Mutating a minibinder against a Halomonas DUF2383 protein

The target was a DUF2383 domain-containing protein from Halomonas.

Target sequence: MTAPLFALPRCDSDTLPQSQLLRLYQHELHELGRYRKLALGFLPGRQDISLVMALFGIECEERLDTLRHLLSQMMPHAERKIFTRQRAVGPMDTFPSQFFVNEDEGVRRLLTQALLDTQASFRFYEDQLRFCCTNEIRKSLHRFIEQNRVAQRIKEELLA

Starting binder sequence: SIGLAAAKLLEAQENGMASPTAQWVAFLEGAVEVMEEYIRENPENAEKNREILEKIKRRLERARRQLARERAQ

This is the structural model for those sequences.
Amino acid sequence: MTAPLFALPRCDSDTLPQSQLLRLYQHELHELGRYRKLALGFLPGRQDISLVMALFGIECEERLDTLRHLLSQMMPHAERKIFTRQRAVGPMDTFPSQFFVNEDEGVRRLLTQALLDTQASFRFYEDQLRFCCTNEIRKSLHRFIEQNRVAQRIKEELLA
Amino acid sequence: SIGLAAAKLLEAQENGMASPTAQWVAFLEGAVEVMEEYIRENPENAEKNREILEKIKRRLERARRQLARERAQ
């Protein structure tokens, strides 16, 4: 995992439903930032792919809404402790690289990286299912996995 | 398409002092226009694509509210 998981304990508290929900929430925040950066990065050369990345980001927002709801049910004050600062998309930092990768090989490189990240998310969700979850968390994880499976197929089709 | 895309990027670079939220609002406003045109050109899937458009519009409104909160600071 290339993104840091910060501040979450690695002890027995990692098995608590609240701790699991916070890890899932942080994961989705990271994924949202990645999709927004990709959406902006593809905008000048491949507007069609740009929109698809934005839609994956919207799916992340929907998953974040679900997780926030579950956290509020378990810990009514949890929203005050959730990191609400979204990872900012840095469009100026992205523009120079997008000019250099406006060719088909650059597009393929970025899509391949996005596919690998989707596969990593799939494994992350499956690993979370191995922990003792409430029925609500388990149900949400299965839905997240299905969304990821669809996203993987779409990215594979874009690469074909 | 290179000229139009490059012009949009140069315009965004010149507005690089805009907050990340403002840039995301501008992106979503453009995405709405793209989806509206796509729906007109592809009427066979219009109902499903209108559902997608409505999702984008709701997120645009959320982003606009966030931007307004930031500017009231």
């Amino acid at each position: 995992m290339t993104a840091p998981l910060f501040a979450l304990p690695r002890c027995d508290s990692d098995t608590l439903p609240q701790s699991q929900l916070l890890r899932l929430y942080q994961h989705e925040l990271h994924e949202l930032g990645r999709y927004r950066k990709l959406a902006l990065g593809f905008l000048p050369g491949r507007q069609d792919i740009s929109l698809v990345m934005a839609l994956f980001g919207i799916e992340c927002e929907e998953r974040l809404d679900t997780l926030r709801h579950l956290l509020s049910q378990m810990m009514p004050h949890a929203e005050r402790k959730i990191f609400t600062r979204q990872r900012a998309v840095g469009p100026m930092d992205t523009f120079p690289s997008q000019f250099f990768v406006n060719e088909d090989e650059g597009v393929r490189r970025l899509l391949t990286q996005a596919l690998l990240d989707t596969q990593a998310s799939f494994r992350f969700y499956e690993d979370q299912l191995r922990f003792c979850c409430t029925n609500e968390i388990r149900k949400s994880l299965h839905r997240f996995i299905e969304q990821n499976r669809v996203a993987q197929r779409i990215k594979e089709e874009l690469l074909a | 398409s290179i000229g139009l895309a490059a012009a949009k990027l140069l315009e965004a670079q010149e507005n690089g002092m805009a907050s990340p939220t403002a840039q995301w609002v501008a992106f979503l406003e453009g995405a709405v226009e793209v989806m509206e045109e796509y729906i007109r050109e592809n009427p066979e899937n219009a109902e499903k694509n209108r559902e997608i458009l409505e999702k984008i519009k709701r997120r645009l409104e959320r982003a606009r509210r966030q931007l307004a909160r930031e500017r009231a600071q």

All structures and changes in binding described here came from a computational model, and none was observed in an experiment.

The first step made P20M and W24E in the binder's second helix. The variant's predicted affinity came out far behind that of the starting design. W24 had rested against the target's R36, while P20 had only grazed the target's A88 and V89. The variant could not be placed reliably on the target. Glutamate can pair with arginine, but it may have been a poor substitute for a broad aromatic face, although P20M could also have been responsible. The starting sequence remained the working design.

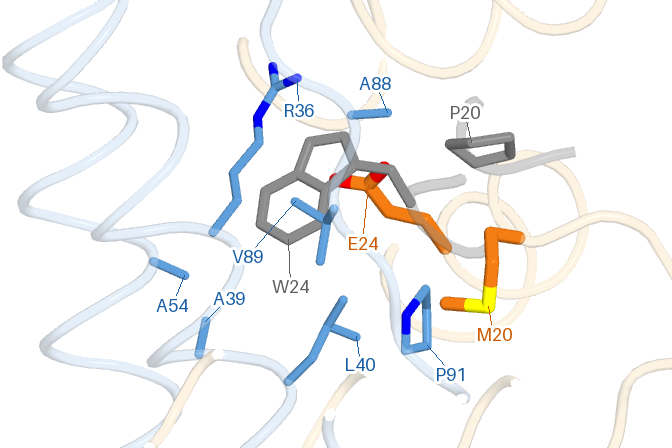
P20M and W24E laid onto the earlier pose, with old side chains gray, new ones orange, and target residues, including R36, A88 and V89, blue. The close-ups each come from a single predicted structure, whose polar contacts are dashed; the discussion ignores those that don't recur across predictions.

The next step combined P20M, Q23W, I56F and R59M. The modelled interaction suffered badly, and no dependable pose emerged. In the binder's third helix, I56 had lain against the target's L55, and R59 had met its I58 and formed salt bridges with its E61 and D65. Binder residues P20 and Q23 had made only light contact. Two new aromatic rings may have crowded the interface, but the four effects could not be separated.

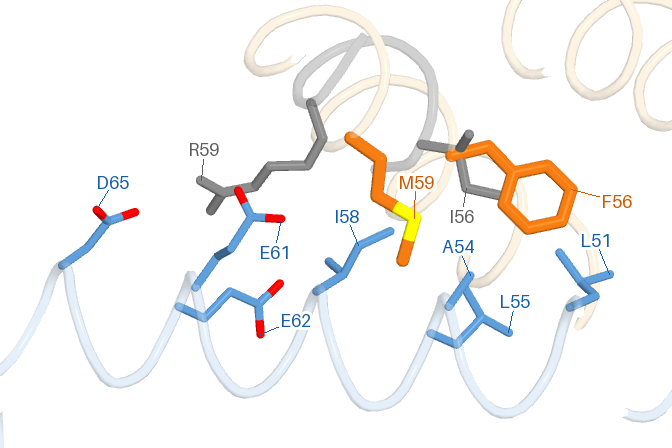
R59M and I56F laid onto the earlier pose, near target residues L55, I58, E61 and D65.

R59G came next, alone. This mutant was expected to bind far more avidly than the working design. Glycine gave up both salt bridges and merely brushed the target's I58, but the binder shifted. Its K55 switched from the target's E62 to E59 and settled against the target's L55, its Q23 reached the target's F95, and its R62 was no longer near the like-charged target residue R68. Removing the long arginine probably allowed a better overall fit, worth more than the lost charge pairs. R59G was carried forward.

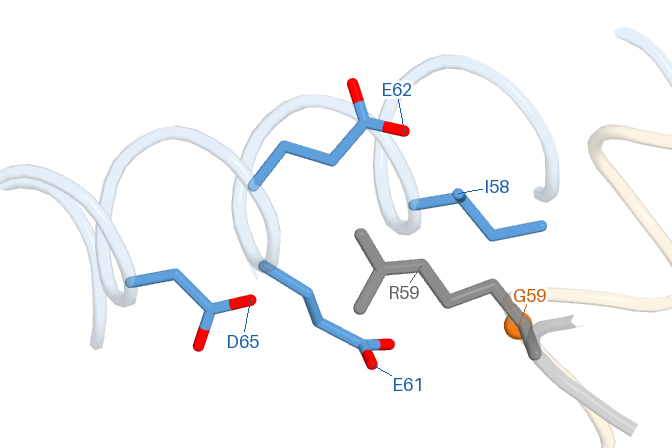
R59G with target residues I58, E61, E62 and D65.

I2E and K55N were then made together. Predicted affinity was greatly reduced, and the binder's placement became uncertain. I2, in a loop at the binder's N-terminus, had leaned on the target's Q47. K55 had covered the target's L55 and I58 while pairing with its E59. Lysine suits such a spot because it carries a charge on a long hydrocarbon stem. Short, neutral asparagine plausibly did neither job, though I2E may have contributed.

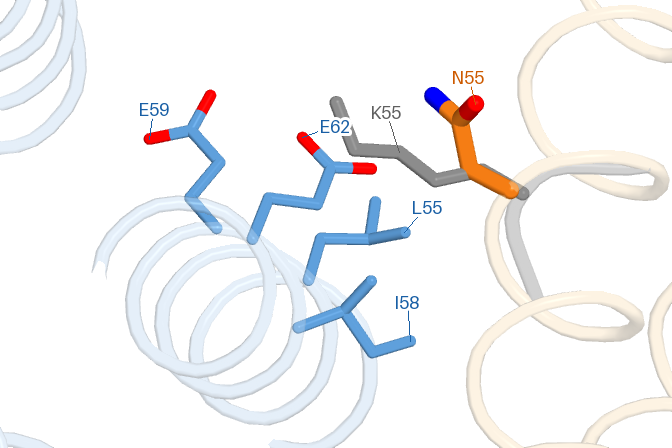
K55N with target residues L55, I58, E59 and E62.

The following step made F27H in the second helix. Set against the working design, its computed affinity fell far behind. F27 had sat among the target's A39, L40, L43 and A54. Histidine kept the first three and added a hydrogen bond to the target's S50, but lost A54, and binder K55 came away from the target's L55. The hydrogen bond apparently could not repay the cost of a polar ring in a hydrophobic patch.

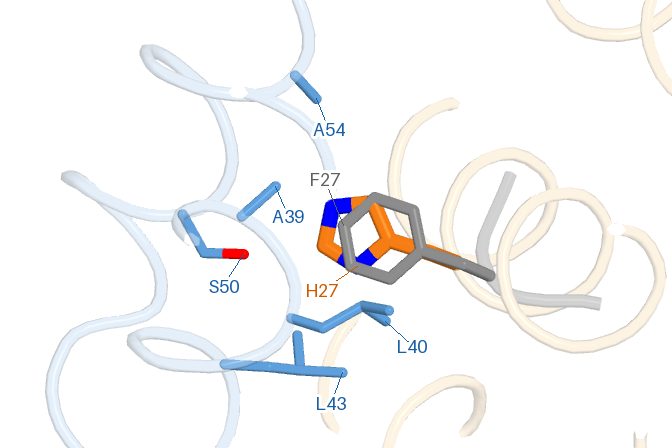
F27H among target residues A39, L40, L43, S50 and A54.

With L9V, in the first helix, the predicted interaction was essentially unaffected. Valine met the target's L40 as leucine had, suggesting that a smaller hydrophobic side chain sufficed. Binder I56 lost its contact with the target's L55 at no evident cost. The mutation was not kept.

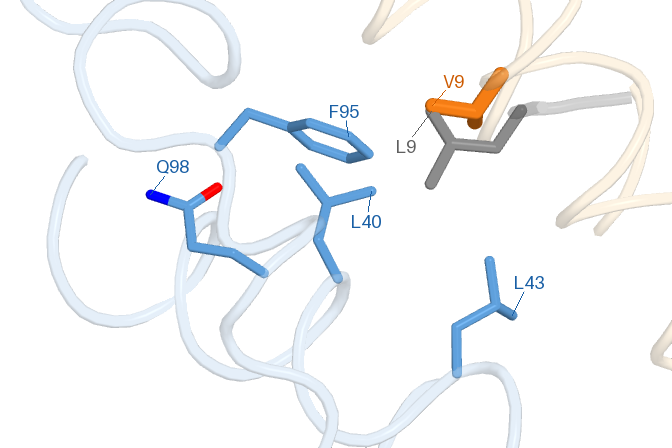
L9V with target residues L40, L43, F95 and Q98.

K55Y and R62E followed, both in the third helix. The mutant was expected to bind far less avidly than the working design, and it had no trustworthy pose. Tyrosine removed the charge that had paired with the target's E59. R62 had formed salt bridges with the target's E61 and D65, so a glutamate there probably met repulsion. Either change could have done harm.

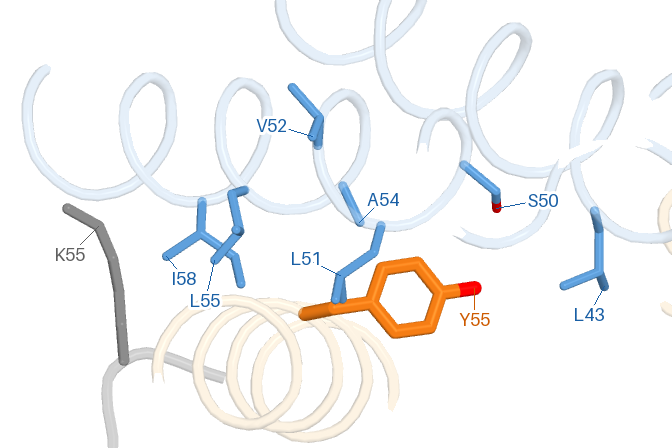
K55Y laid onto the earlier pose, with target residues including L51, A54, L55 and I58.

After A18I, in the loop between the binder's first two helices, predicted affinity was reduced. Neither alanine nor isoleucine made lasting contact with the target, but binder Q23 lost its hold on the target's F95. The branched side chain may have acted indirectly, by altering the loop that led into the second helix.

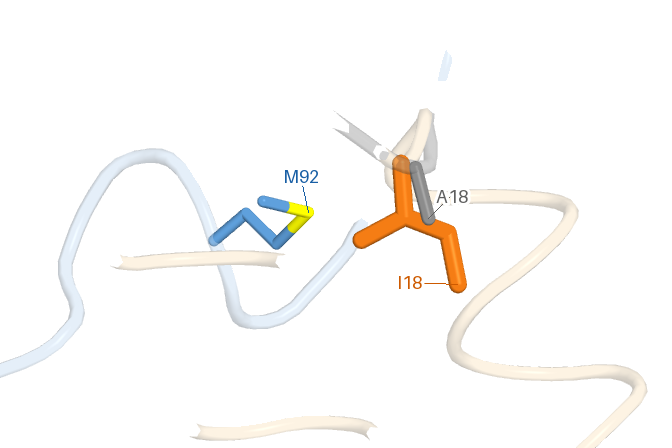
A18I with target residue M92.

The next step made A6F in the first helix. Its modelled affinity came out about even with that of the working design. Alanine had already touched the target's L43, and phenylalanine extended the contact to neighbouring P44. There seemed to be room for a ring but little reward for it, and A6 stayed.

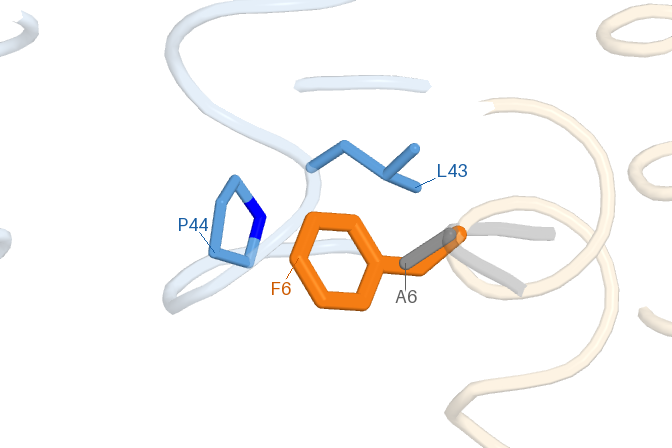
A6F beside target residues L43 and P44.

K55Y was then tried alone. The predicted interaction suffered severely, again without a reliable pose, so this mutation was damaging even without R62E. Tyrosine could in principle cover the target's L55 and I58, but it is rigid and has no positive charge for the target's E59. Together with the K55N variant, this suggested that the position needed lysine's flexible reach, its charge, or both.

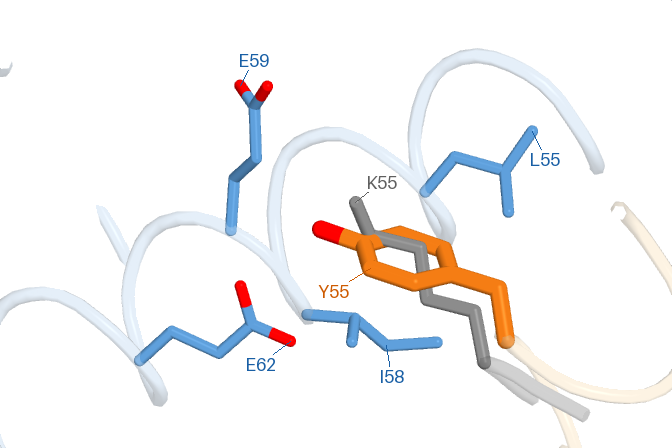
K55Y with target residues L55, I58, E59 and E62.

The A5E mutant, altered in the first helix, was expected to bind much as the working design did. Both side chains only skimmed the target's L43, so the added charge probably lay at the rim of the interface. Binder Q23 parted from the target's F95 here too, which cast doubt on that loss as the explanation for A18I. A5E was not kept.

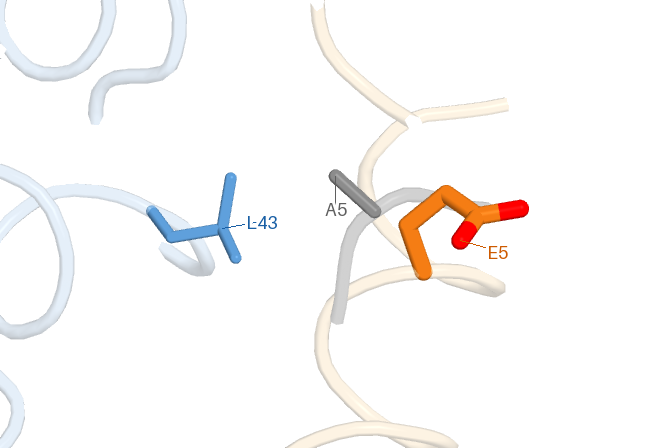
A5E beside target residue L43.

After M35Q, in the second helix, computed affinity was about unchanged. Methionine had pressed against the target's L51, whereas the more polar glutamine hardly reached it. That contact seemed to contribute little, and the working design stayed as it was.

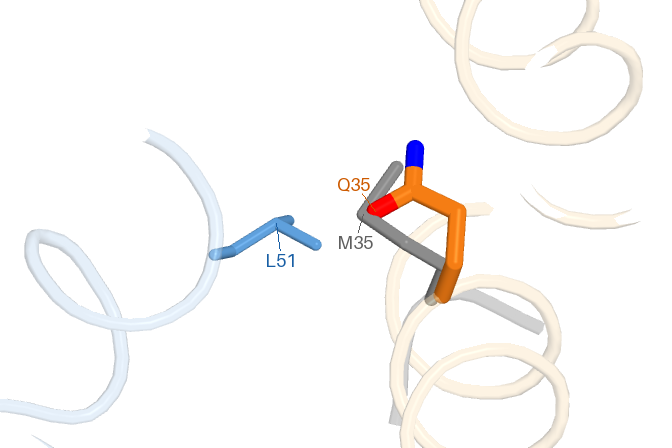
M35Q beside target residue L51.

A31K and K57R were made together, and the variant's predicted affinity came out ahead. In the second helix, A31 had scarcely reached the target's L51. Lysine lay along both L51 and the adjacent S50 and formed a hydrogen bond with the serine. The pose shifted, and binder I56 left the target's L55. Position 57 had no stable target contact before or after, making A31K the likelier cause, though it was not tested alone. Both mutations entered the working design.

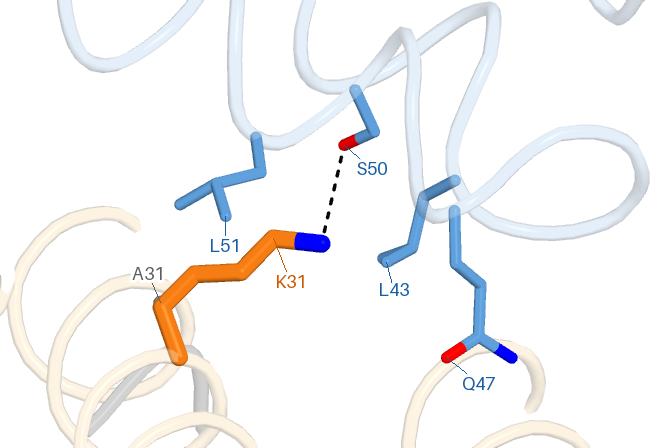
A31K with target residues L43, Q47, S50 and L51.

The next step combined I2T, L10H, F27P and G59P. The modelled interaction suffered heavily, leaving no credible pose. F27P took the aromatic ring out of the target's hydrophobic patch, and both prolines fell within binder helices, where proline disrupts backbone hydrogen bonding. These seemed likelier causes than the changes at I2, which had met the target's Q47, or L10, which had grazed its L40, but none was isolated.

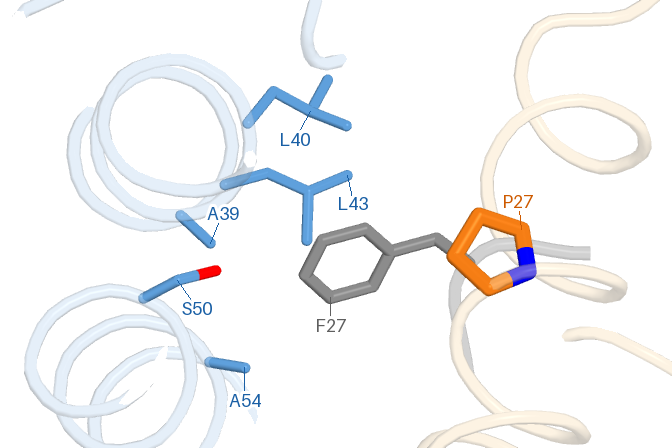
F27P laid onto the earlier pose, among target residues A39, L40, L43 and A54.

The I2G mutant was expected to bind about as avidly as the working design. Isoleucine's side-chain contact with the target's Q47 gave way to a backbone hydrogen bond with the same residue. This end of the binder apparently did not need a large side chain. The working design was left unchanged.

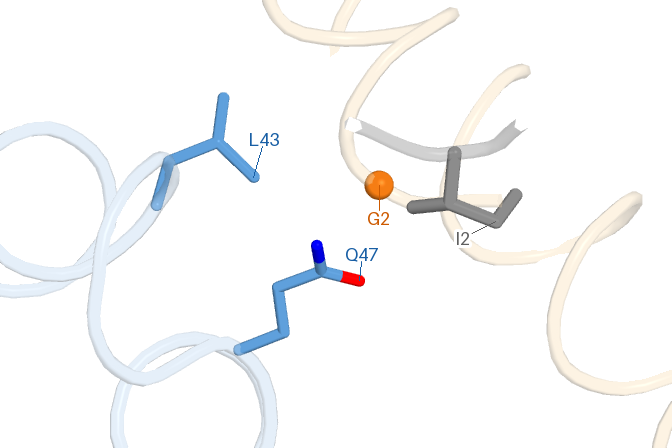
I2G with target residues L43 and Q47.

After R58L and E70Q, both in the third helix, predicted affinity was reduced. R58 had lightly touched the target's E62, leucine made no persistent contact, and position 70 made none in either form. Binder K55 also lost its salt bridge to the target's E59. Removing a positive charge beside this acidic stretch may have loosened the helix's hold, though a role for E70Q could not be excluded.

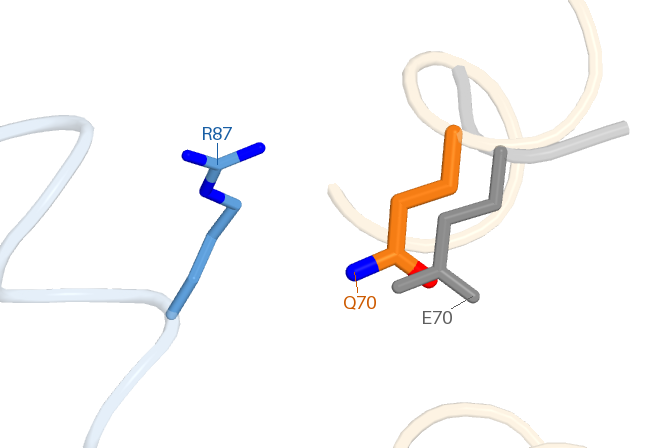
E70Q with target residue R87.

I2H and R62K came next, and the variant's computed affinity came out roughly level with that of the working design. Histidine stayed against the target's Q47 and added a hydrogen bond to it. Lysine kept the salt bridge with the target's D65 but lost the contacts with its E61. The effects may have been small or may have cancelled, and neither mutation was kept.

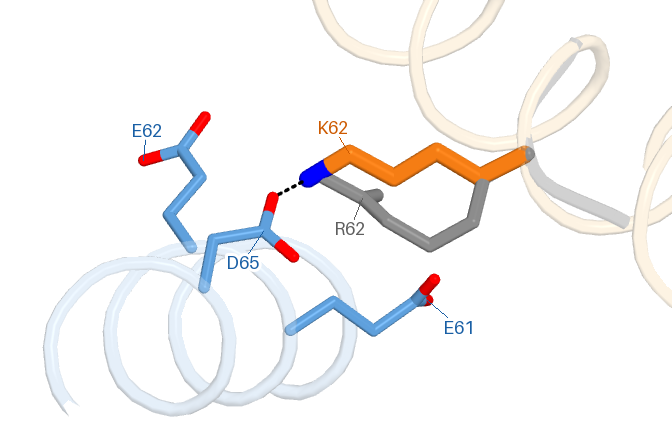
R62K with target residues E61, E62 and D65.

Another step combined I2G, K31L, V34D and E51K, and the predicted interaction benefited. Binder L31 gave up lysine's contacts with the target's S50 but stayed against its L51, a natural hydrophobic pairing. Binder G2 and the previously uninvolved position 34 each just brushed the target's Q47, while binder position 51 had no steady contact before or after. I2G alone had been neutral, which pointed toward the other three, but the contacts did not clearly explain the gain. All four were kept.

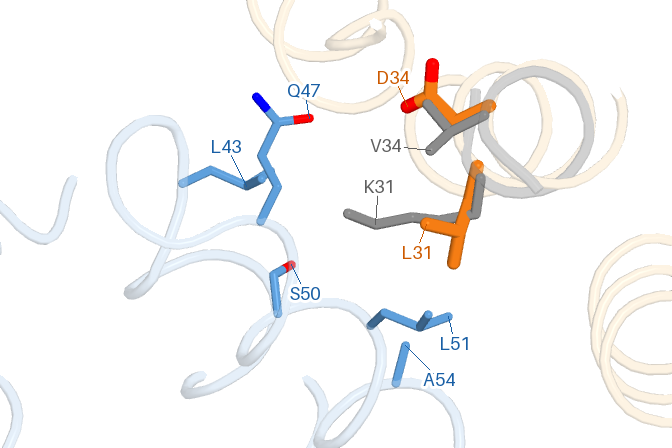
K31L and V34D with target residues including Q47, S50 and L51.

That variant was the best design overall and was predicted to bind far better than the start, from which it differed by I2G, A31L, V34D, E51K, K57R and R59G.

Final binder sequence: SGGLAAAKLLEAQENGMASPTAQWVAFLEGLVEDMEEYIRENPENAEKNRKILEKIRRGLERARRQLARERAQ

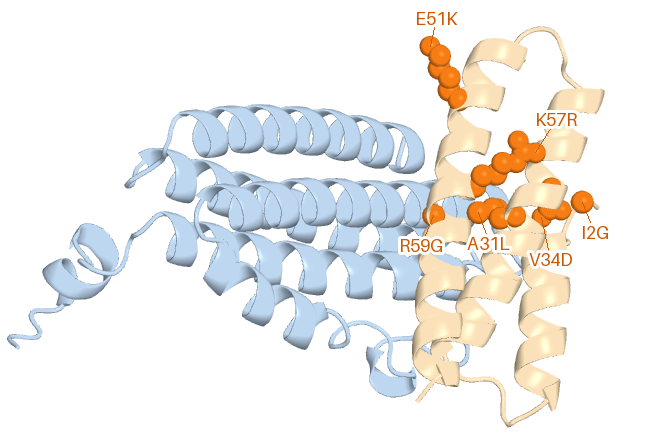
The final complex, with the target pale blue, the binder pale orange and side chains that differ from the start as orange spheres.

The predictions favored a binder that covered the target's hydrophobic surface and offered positive charge to its acidic edge. In the confidently modelled final complex, binder F27 sat among the target's A39, L40, L43 and A54, with binder W24 against the target's R36, A39 and L40. Large aromatic side chains appeared to suit both positions. Around them, binder A6 and L9 tolerated other hydrophobic residues, P20 and Q23 met the target's M92, and I52 met its L55. A side chain longer than alanine at position 31, reaching the target's L51, accompanied two gains.

Along the third helix, the predictions favored lysine at 55 for the target's L55 and E59, and positive residues at 58 and 62 for its E62 and D65. At 59, they strongly preferred glycine to arginine, despite arginine's salt bridges. They disfavored a polar ring at 27, tyrosine at 55 and isoleucine at loop position 18. On the weaker evidence of combined mutations, they also argued against acidic residues at 24 or 62, uncharged replacements for R58, and prolines within the contacting helices.